# Fitting an antibody to the strands and helix of a Gcp-like domain

This site mixes exposed backbone, acidic and basic side chains, and small nonpolar patches across a stretch of β-strand and a neighbouring helix. A binder has to cover that surface while compensating the polar groups for the water they lose. The target is a Gcp-like domain-containing protein from the Microgenomates group, and the binder is an antibody Fv.

Target sequence: MRLYIDTSDAEKVEVVLKKDSQEIDTKVAKNRYGSQVLLYLITDLLKMNTLEFRDLKEIEVNTGPGSFTGLRVGVSVANALGLALNILVNGKKQEVNLRYT

Starting antibody: VH: EVQLVESGGGLVQPGGSLRLSCAASGFTVSGYKMNWVRQAPGKGLEWVGEIRASRAGSTTHYAESVKGRFTISRDDSKNSLYLQMNSLKTEDTAVYYCARLGNVRVSYGGGRQYTHPWGQGTTVTVSS VL: DIVMTQTPLSLSVTPGQPASISCKSSQSLDGPYGVFSLNWVLQKPGQSPQRLIYEYYFRDSGVPDRFSGSGSGTDFTLKISRVEAEDVGVYYCMQRTNPPTFGQGTKLEIK

Modelled complex:
Amino acid sequence: MRLYIDTSDAEKVEVVLKKDSQEIDTKVAKNRYGSQVLLYLITDLLKMNTLEFRDLKEIEVNTGPGSFTGLRVGVSVANALGLALNILVNGKKQEVNLRYT
Amino acid sequence: EVQLVESGGGLVQPGGSLRLSCAASGFTVSGYKMNWVRQAPGKGLEWVGEIRASRAGSTTHYAESVKGRFTISRDDSKNSLYLQMNSLKTEDTAVYYCARLGNVRVSYGGGRQYTHPWGQGTTVTVSS
Amino acid sequence: DIVMTQTPLSLSVTPGQPASISCKSSQSLDGPYGVFSLNWVLQKPGQSPQRLIYEYYFRDSGVPDRFSGSGSGTDFTLKISRVEAEDVGVYYCMQRTNPPTFGQGTKLEIK
Repeated sequence: MRLYIDTSDAEKVEVVLKKDSQEIDTKVAKNRYGSQVLLYLITDLLKMNTLEFRDLKEIEVNTGPGSFTGLRVGVSVANALGLALNILVNGKKQEVNLRYT
Repeated sequence: EVQLVESGGGLVQPGGSLRLSCAASGFTVSGYKMNWVRQAPGKGLEWVGEIRASRAGSTTHYAESVKGRFTISRDDSKNSLYLQMNSLKTEDTAVYYCARLGNVRVSYGGGRQYTHPWGQGTTVTVSS
Repeated sequence: DIVMTQTPLSLSVTPGQPASISCKSSQSLDGPYGVFSLNWVLQKPGQSPQRLIYEYYFRDSGVPDRFSGSGSGTDFTLKISRVEAEDVGVYYCMQRTNPPTFGQGTKLEIK
């Protein structure tokens, strides 16, 4: 399973559960907060689909363009999960960074 | 296009059995949690049960009102879902829908759009 | 299971006037941080249900902006700012935690 994190929109946070290229389920919330909201959203999405964090094999995260504050949160959570679960983030073992213009 | 088509409804006496089918197209049904929902005449929607994706062990869960009498199954080779209804009661009279209730998007012309397919329903009448 | 209670069960509205439908859950749907798995669906006469609002707040694609969802905790509301003839049907709130449950429905009619 793959997890896609998109915090680029100033108005919403989105987490998407994928198998290969197919979306399996999505949770959204109003974009208001830091890493705690995003972690809860991911946990809830996994629970609703009878999955655990250990079932994740890769993290994908939107690195931009978009809300700078939102993107920082999403990238930080993605990197922390990649490290904690020992899985790739955007196809990389090392931390991903925000996209610069 | 994503579609669900129910079939197999009909008239049956109390205590009888009936098997409903739901044919899916536009997506692989084994990759998703699938649901049966029913609607008694003039009444609201009632969730009947679910079958989880193959990766989640294809486990099933049921509403208390049907537990022990109804069984949900899936045939991956036919991309189809089934509801086996046994020991039918008059209160099981309803239109039966299959549905994918998750938030799933597909690529569509100029973007991605959520799909939330419900079938058109099949009518089950349990009457003496 | 979480019981969803809708009020009113029937609503008769003059075209162009607002409408409001309330949905109350028997347990808090309030996840921390304002995350709720509550949907609003409309069943038009002779049709299958169609979703209008997901995650209590967000409109589905193609749903007019006269529809809005709000709420928190146990109390959720669907508002229609100006009712049109095409809005007739039965509105259900639905929570999609496990197991999913529906409100009783609210029938909207035009005066």

All structures and binding changes here come from a model's predictions, not from measurement. Numbering runs sequentially along each chain and follows no antibody scheme. Each round applies its mutations to the running best, which is initially the starting antibody.

## The patch around target I24

Round 1 makes heavy-chain R55->F and light-chain F58->I. Following these mutations, the antibody is predicted to bind more strongly, and both are carried forward. In CDR-H2, arginine lies against target M1 and I24, and phenylalanine extends that contact to target L51. An uncharged ring plausibly suits this greasy patch better.

In CDR-L2, isoleucine keeps only target V28, where phenylalanine also covers target K12, A29 and K30. Light-chain Y54 leaves target V28, and light-chain D30 gains a backbone hydrogen bond to target Y40. Because the mutations arrive together, the gain belongs to the pair.

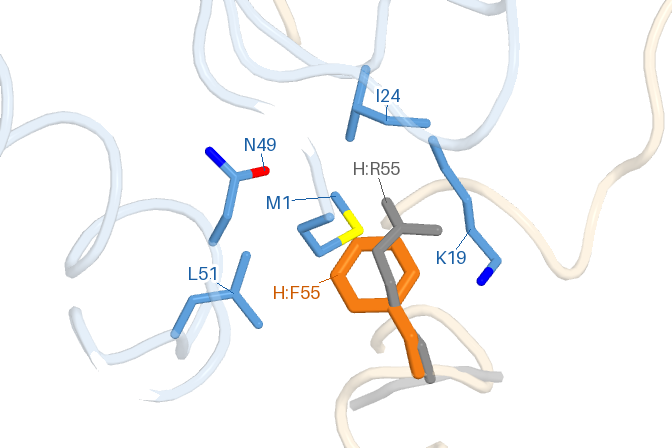
Heavy-chain R55->F, with the old side chain in gray, the new one in orange, and target M1, K19, I24, N49 and L51 in blue. Dashes in these pictures mark polar contacts in a single prediction; the discussion ignores those that don't recur across predictions.

## The strand at target D25, T26 and K27

In round 2, the variant with heavy-chain N103->T and light-chain S37->Y looks like a worse binder than the running best in the prediction, and is set aside. Heavy-chain N103, in CDR-H3, hydrogen-bonds through its backbone to target D25 and T26, while its side chain bonds to the backbone of target T26. Threonine loses that side-chain bond. In CDR-L1, tyrosine trades serine's hydrogen bond to target K27 for one to target D44 and rests against target K27 and M48. The added bulk may not repay the disturbed polar contacts.

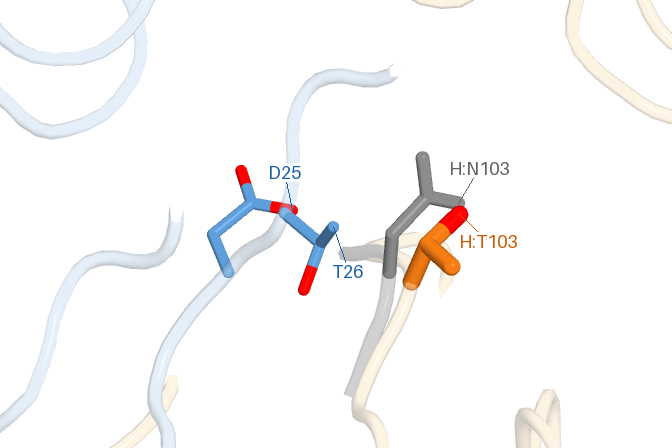
Heavy-chain N103->T beside target D25 and T26.

Round 3 pairs heavy-chain S107->T with light-chain S37->F. I'd call this a loser for predicted binding, by a wide margin. Neither residue at heavy-chain 107 holds a lasting contact with the target. The phenylalanine meets target K27 and M48 but cannot make serine's hydrogen bond, and the side chains of heavy-chain N103 and light-chain R96 both lose their bonds to the backbone of target T26. Together with round 2, this suggests that a ring at light-chain 37 crowds the polar network.

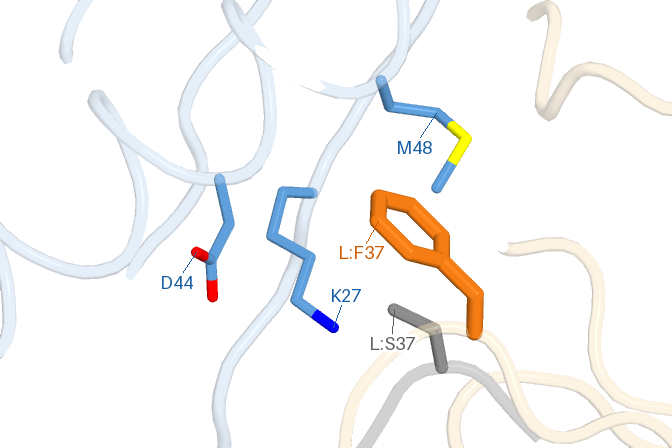
Light-chain S37->F near target K27, D44 and M48.

Round 4 introduces heavy-chain N103->P and V104->I, which are expected to make the antibody far inferior to the running best at binding. The model cannot place this variant reliably, so there are no new contacts to read. The original valine only grazes target E23 and I24, whereas the asparagine pairs with the target strand. Proline has no backbone NH and restricts loop shape, so it could break that pairing.

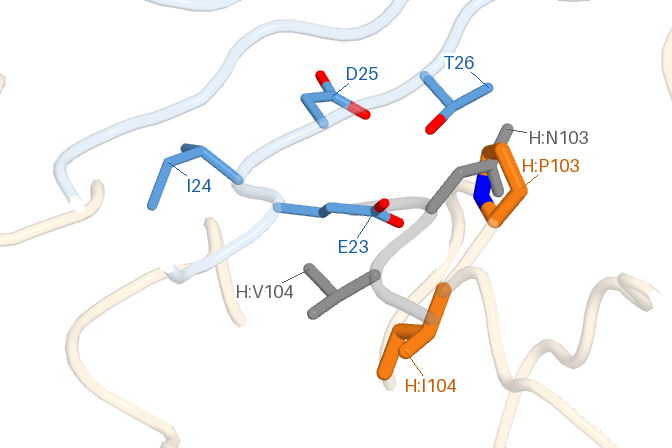
Heavy-chain N103->P and V104->I with target E23, I24, D25 and T26.

Round 5 makes heavy-chain Y32->S and N103->S, after which modelled binding is weaker. In CDR-H1, tyrosine leans on target I24 and bonds to the backbone of target E23, while serine bonds to target Q22 instead. Serine at heavy-chain 103 keeps a backbone bond to target T26 but loses asparagine's side-chain bond and the link to target D25. Both replacements may be too short to hold the strand in the same way. The round 1 design remains the running best.

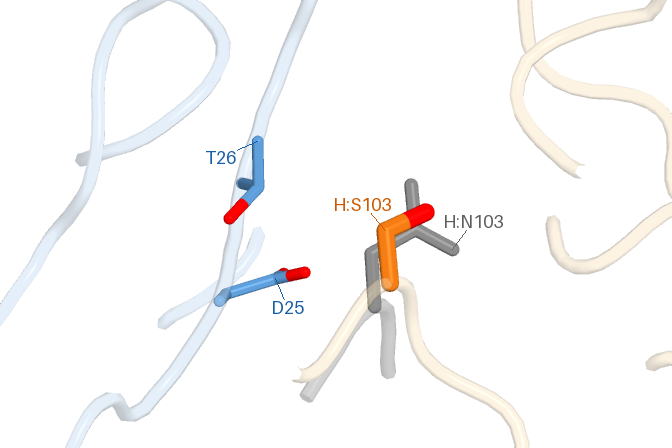
Heavy-chain N103->S next to target D25 and T26.

## The helix and the light-chain loops

In round 6, the variant with light-chain I58->F and T97->R is modelled as a better binder than the running best, and both mutations are kept. Restoring phenylalanine widens the contact from target V28 alone to include target K12, A29 and K30, and light-chain Y54 returns to target V28. In CDR-L3, threonine makes no consistent contact, but arginine reaches target D44 on the helix and forms a salt bridge. Broader packing and charge pairing could each contribute.

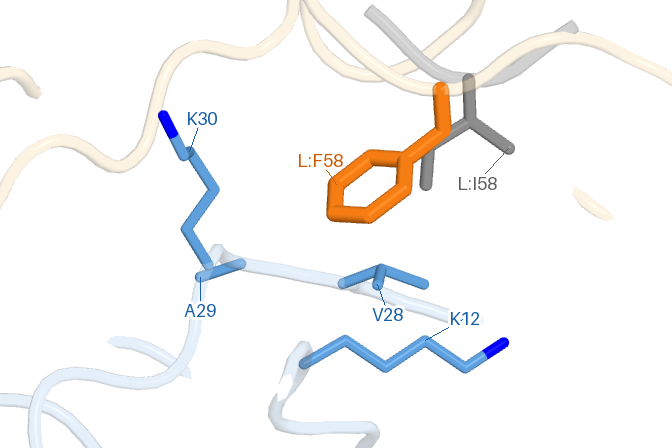
Light-chain I58->F among target K12, V28, A29 and K30.

Round 7 tries light-chain V35->D and Y56->E, a pair I'd call a loser for computed binding. Valine sits against target Y40 and L41. Aspartate keeps those contacts and forms a salt bridge with target K27, but it also lies close to the negative target D44. Repulsion, plus the cost of placing a charge beside nonpolar residues, may outweigh the bridge. At light-chain 56, tyrosine only brushes target K30, and glutamate finds no regular partner.

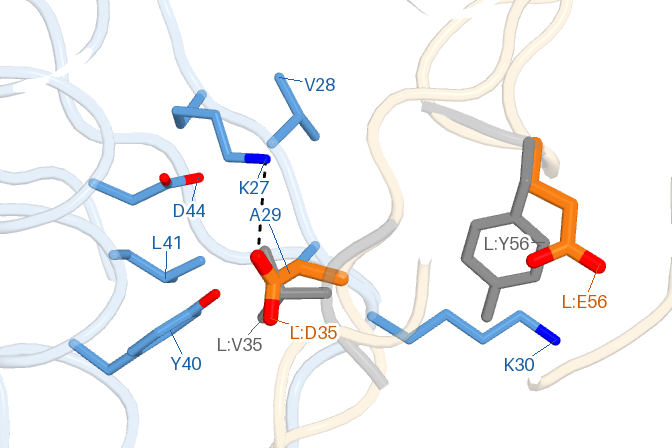
Light-chain V35->D and Y56->E with target residues including K27, K30, Y40, L41 and D44.

Round 8 brings light-chain Y33->S and E55->L. In terms of predicted binding, they leave the antibody far below the running best. No trustworthy complex emerges, so only the old contacts offer clues. The tyrosine spans target Q36, V37 and Y40, and the glutamate pairs with target K27. Serine offers much less surface and leucine has no charge, so the light chain presumably loses its hold on both helix and strand.

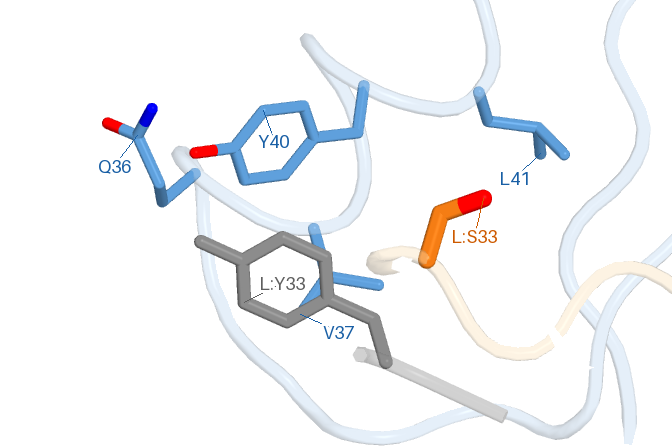
Light-chain Y33->S with target Q36, V37, Y40 and L41.

## The acidic patch and the rim

Round 9 makes heavy-chain F55->M and R105->N. With these, the antibody is predicted to bind much more weakly. Phenylalanine in the running best touches target M1, K19, I24 and L51, but methionine retains only target M1. Heavy-chain R105 forms salt bridges with target E14 and E23, whereas asparagine offers neutral hydrogen bonds to target E23. Heavy-chain R112 picks up target E14, apparently without making up for the lost packing and charge.

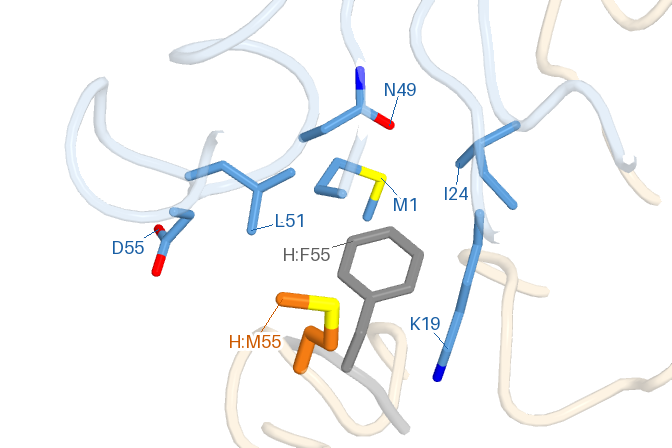
Heavy-chain F55->M with target residues including M1, K19, I24 and L51.

In round 10, the variant with light-chain P32->V and Y33->V looks like neither a better nor a worse binder in the model, so the round 6 design stays. Valine at light-chain 33 gives up tyrosine's contacts with the helix. Valine at light-chain 32, however, settles on target V37 and Y40, where proline only skims the latter. One position seems to compensate for its neighbour, perhaps helped by a new hydrogen bond from light-chain R97 to target Y40.

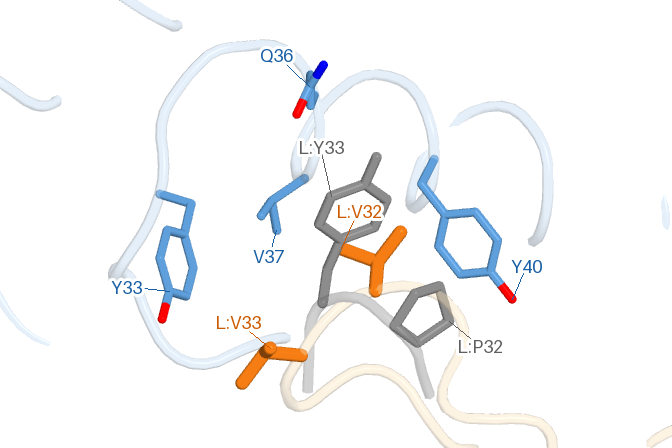
Light-chain P32->V and Y33->V beside the target's Y33, Q36, V37 and Y40.

Round 11 combines heavy-chain G31->L and Y114->F. I'd call the pair a winner for predicted binding, and it becomes part of the running best. Glycine in CDR-H1 hardly reaches target I24, while leucine lies along target K19 and Q22, whose side chains offer nonpolar stems beneath their polar tips. In CDR-H3, phenylalanine stays on target T26 but gives up tyrosine's hydrogen bond to target E14. That bond appears dispensable here, though the round cannot tell us whether removing it helps.

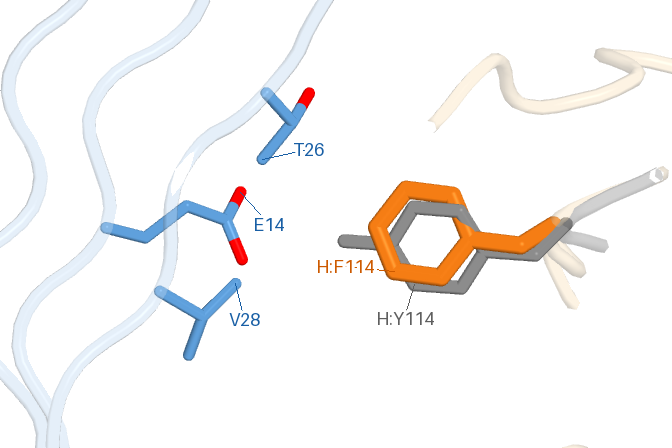
Heavy-chain Y114->F near target E14, T26 and V28.

Round 12 introduces light-chain G31->P and Y54->I, which are expected to make binding inferior to that of the running best. Glycine and proline alike make only glancing contact with target Y40, so the contacts reveal little about that mutation. The framework tyrosine rests on target V28, which isoleucine scarcely reaches. Lost cover there, or a stiffer CDR-L1, could explain the decline.

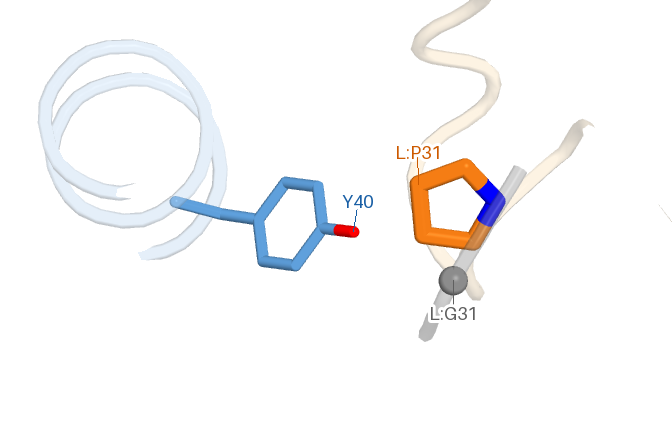
Light-chain G31->P beside target Y40.

Round 13 makes heavy-chain V104->L and light-chain G31->R, and computed binding becomes weaker. Both positions move from marginal to closer contact, leucine with target I24 and arginine with target Y40, and heavy-chain T28 gains hydrogen bonds to target Q22. Yet heavy-chain N103 loses its side-chain bond to the backbone of target T26, and heavy-chain F114 leaves that same residue. The peripheral gains may come at the expense of the central fit.

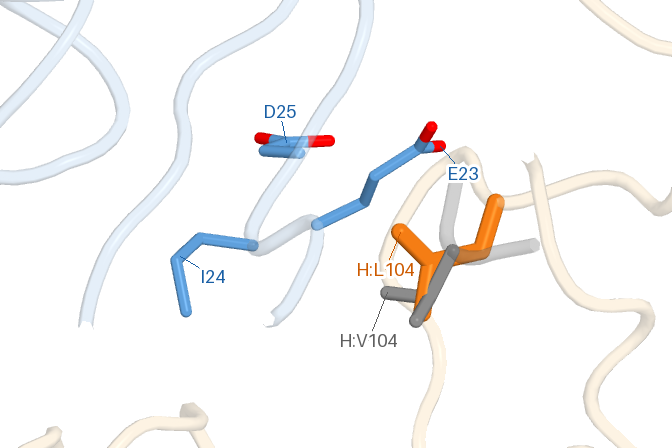
Heavy-chain V104->L with target E23, I24 and D25.

## Side chains along the central strand

In round 14, the variant with heavy-chain R105->Y and light-chain F58->M is predicted to be a worse binder than the running best. Tyrosine lies against target E23 and T26 but cannot reproduce arginine's salt bridges. Heavy-chain R112 again takes up target E14, and heavy-chain F114 loses target T26. Methionine, like isoleucine earlier, shrinks the reach of light-chain 58 to target V28. Since that shrinkage also occurs in the improved round 1 design, the lost charge is a reasonable suspect, though it is not tested alone.

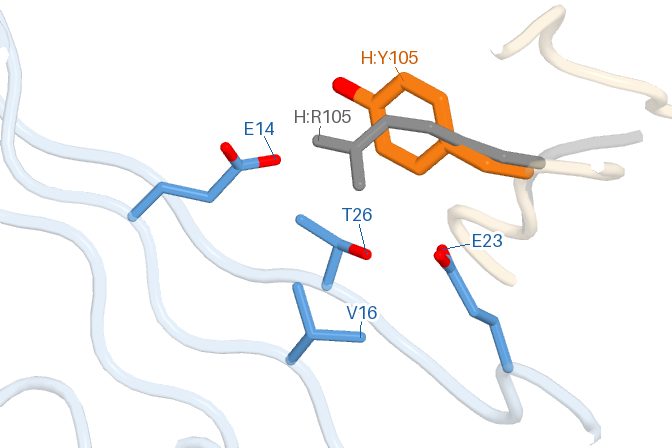
Heavy-chain R105->Y among target E14, V16, E23 and T26.

Round 15 tries heavy-chain Y32->K and N103->R, which I'd call a heavy loser for modelled binding. Lysine preserves tyrosine's contact with target I24 and its bond to the backbone of target E23, and adds a bond to target Q22. Arginine keeps only a backbone bond to target T26 from asparagine's network, and heavy-chain F114 again comes off that residue. The long side chain probably fits poorly so close to the strand.

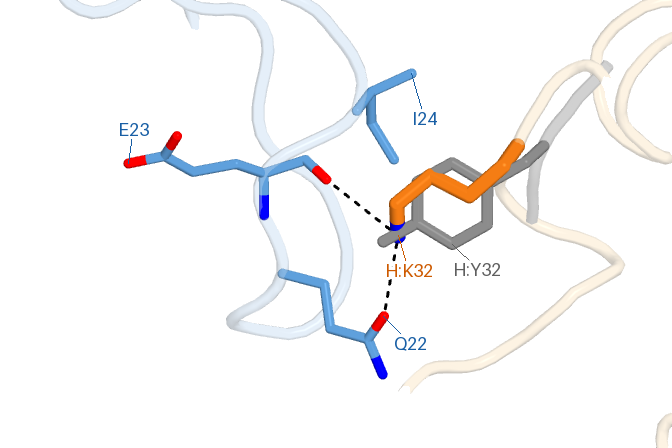
Heavy-chain Y32->K next to target Q22, E23 and I24.

Round 16 brings light-chain E55->I and R96->Y. In terms of expected binding, the result is far inferior to the running best. Glutamate pairs with target K27 and rests on target V28, while isoleucine merely grazes the latter. Arginine pairs with target D25, bonds to the backbone of target T26 and touches target M48, and tyrosine sustains none of this. Light-chain S37 and heavy-chain N103 also lose bonds to target K27 and D25, respectively, suggesting that these polar contacts support one another.

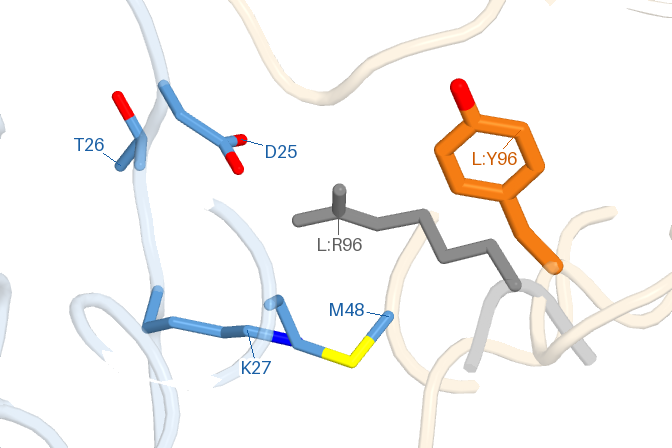
Light-chain R96->Y with target D25, T26, K27 and M48.

## The whole interface

The best design overall is the one from round 11. It differs from the start by heavy-chain G31->L, R55->F and Y114->F and light-chain T97->R, with light-chain F58 restored. It is predicted to bind far better than the starting antibody, and its interface is modelled with confidence.

Final antibody: VH: EVQLVESGGGLVQPGGSLRLSCAASGFTVSLYKMNWVRQAPGKGLEWVGEIRASFAGSTTHYAESVKGRFTISRDDSKNSLYLQMNSLKTEDTAVYYCARLGNVRVSYGGGRQFTHPWGQGTTVTVSS VL: DIVMTQTPLSLSVTPGQPASISCKSSQSLDGPYGVFSLNWVLQKPGQSPQRLIYEYYFRDSGVPDRFSGSGSGTDFTLKISRVEAEDVGVYYCMQRRNPPTFGQGTKLEIK

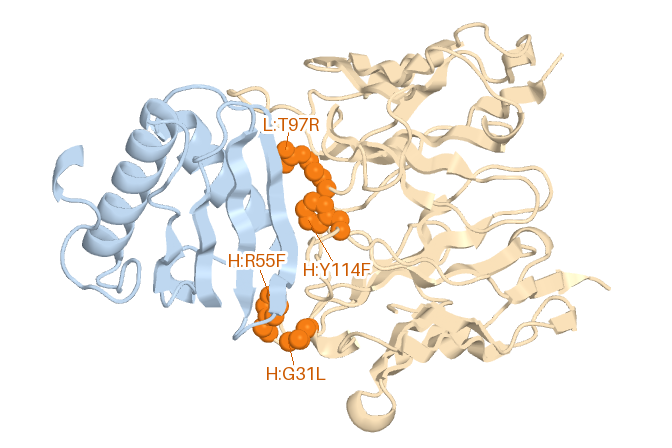
The final complex, with the target in pale blue, the antibody in pale orange, and side chains that differ from the start as orange spheres.

Because every round changes a pair of residues, preferences at single positions are inferences. At the centre, the predictions favor asparagine at heavy-chain 103, bonded to the strand at target D25 and T26. Around it they favor complementary charges: heavy-chain R105 for target E14 and E23, light-chain R96 for target D25, light-chain E55 for target K27, and light-chain R97 for target D44. A small hydrogen-bonding side chain suits light-chain 37.

Farther out, they favor nonpolar cover from leucine at heavy-chain 31 and aromatic rings at heavy-chain 32, 55 and 114 and light-chain 54 and 58. Either light-chain 32 or 33 can apparently cover the helix. The predictions argue against replacing heavy-chain N103, removing the paired charges, putting a ring at light-chain 37 or an acid beside target D44, and adding bulk at the rim that loosens the hold on target T26.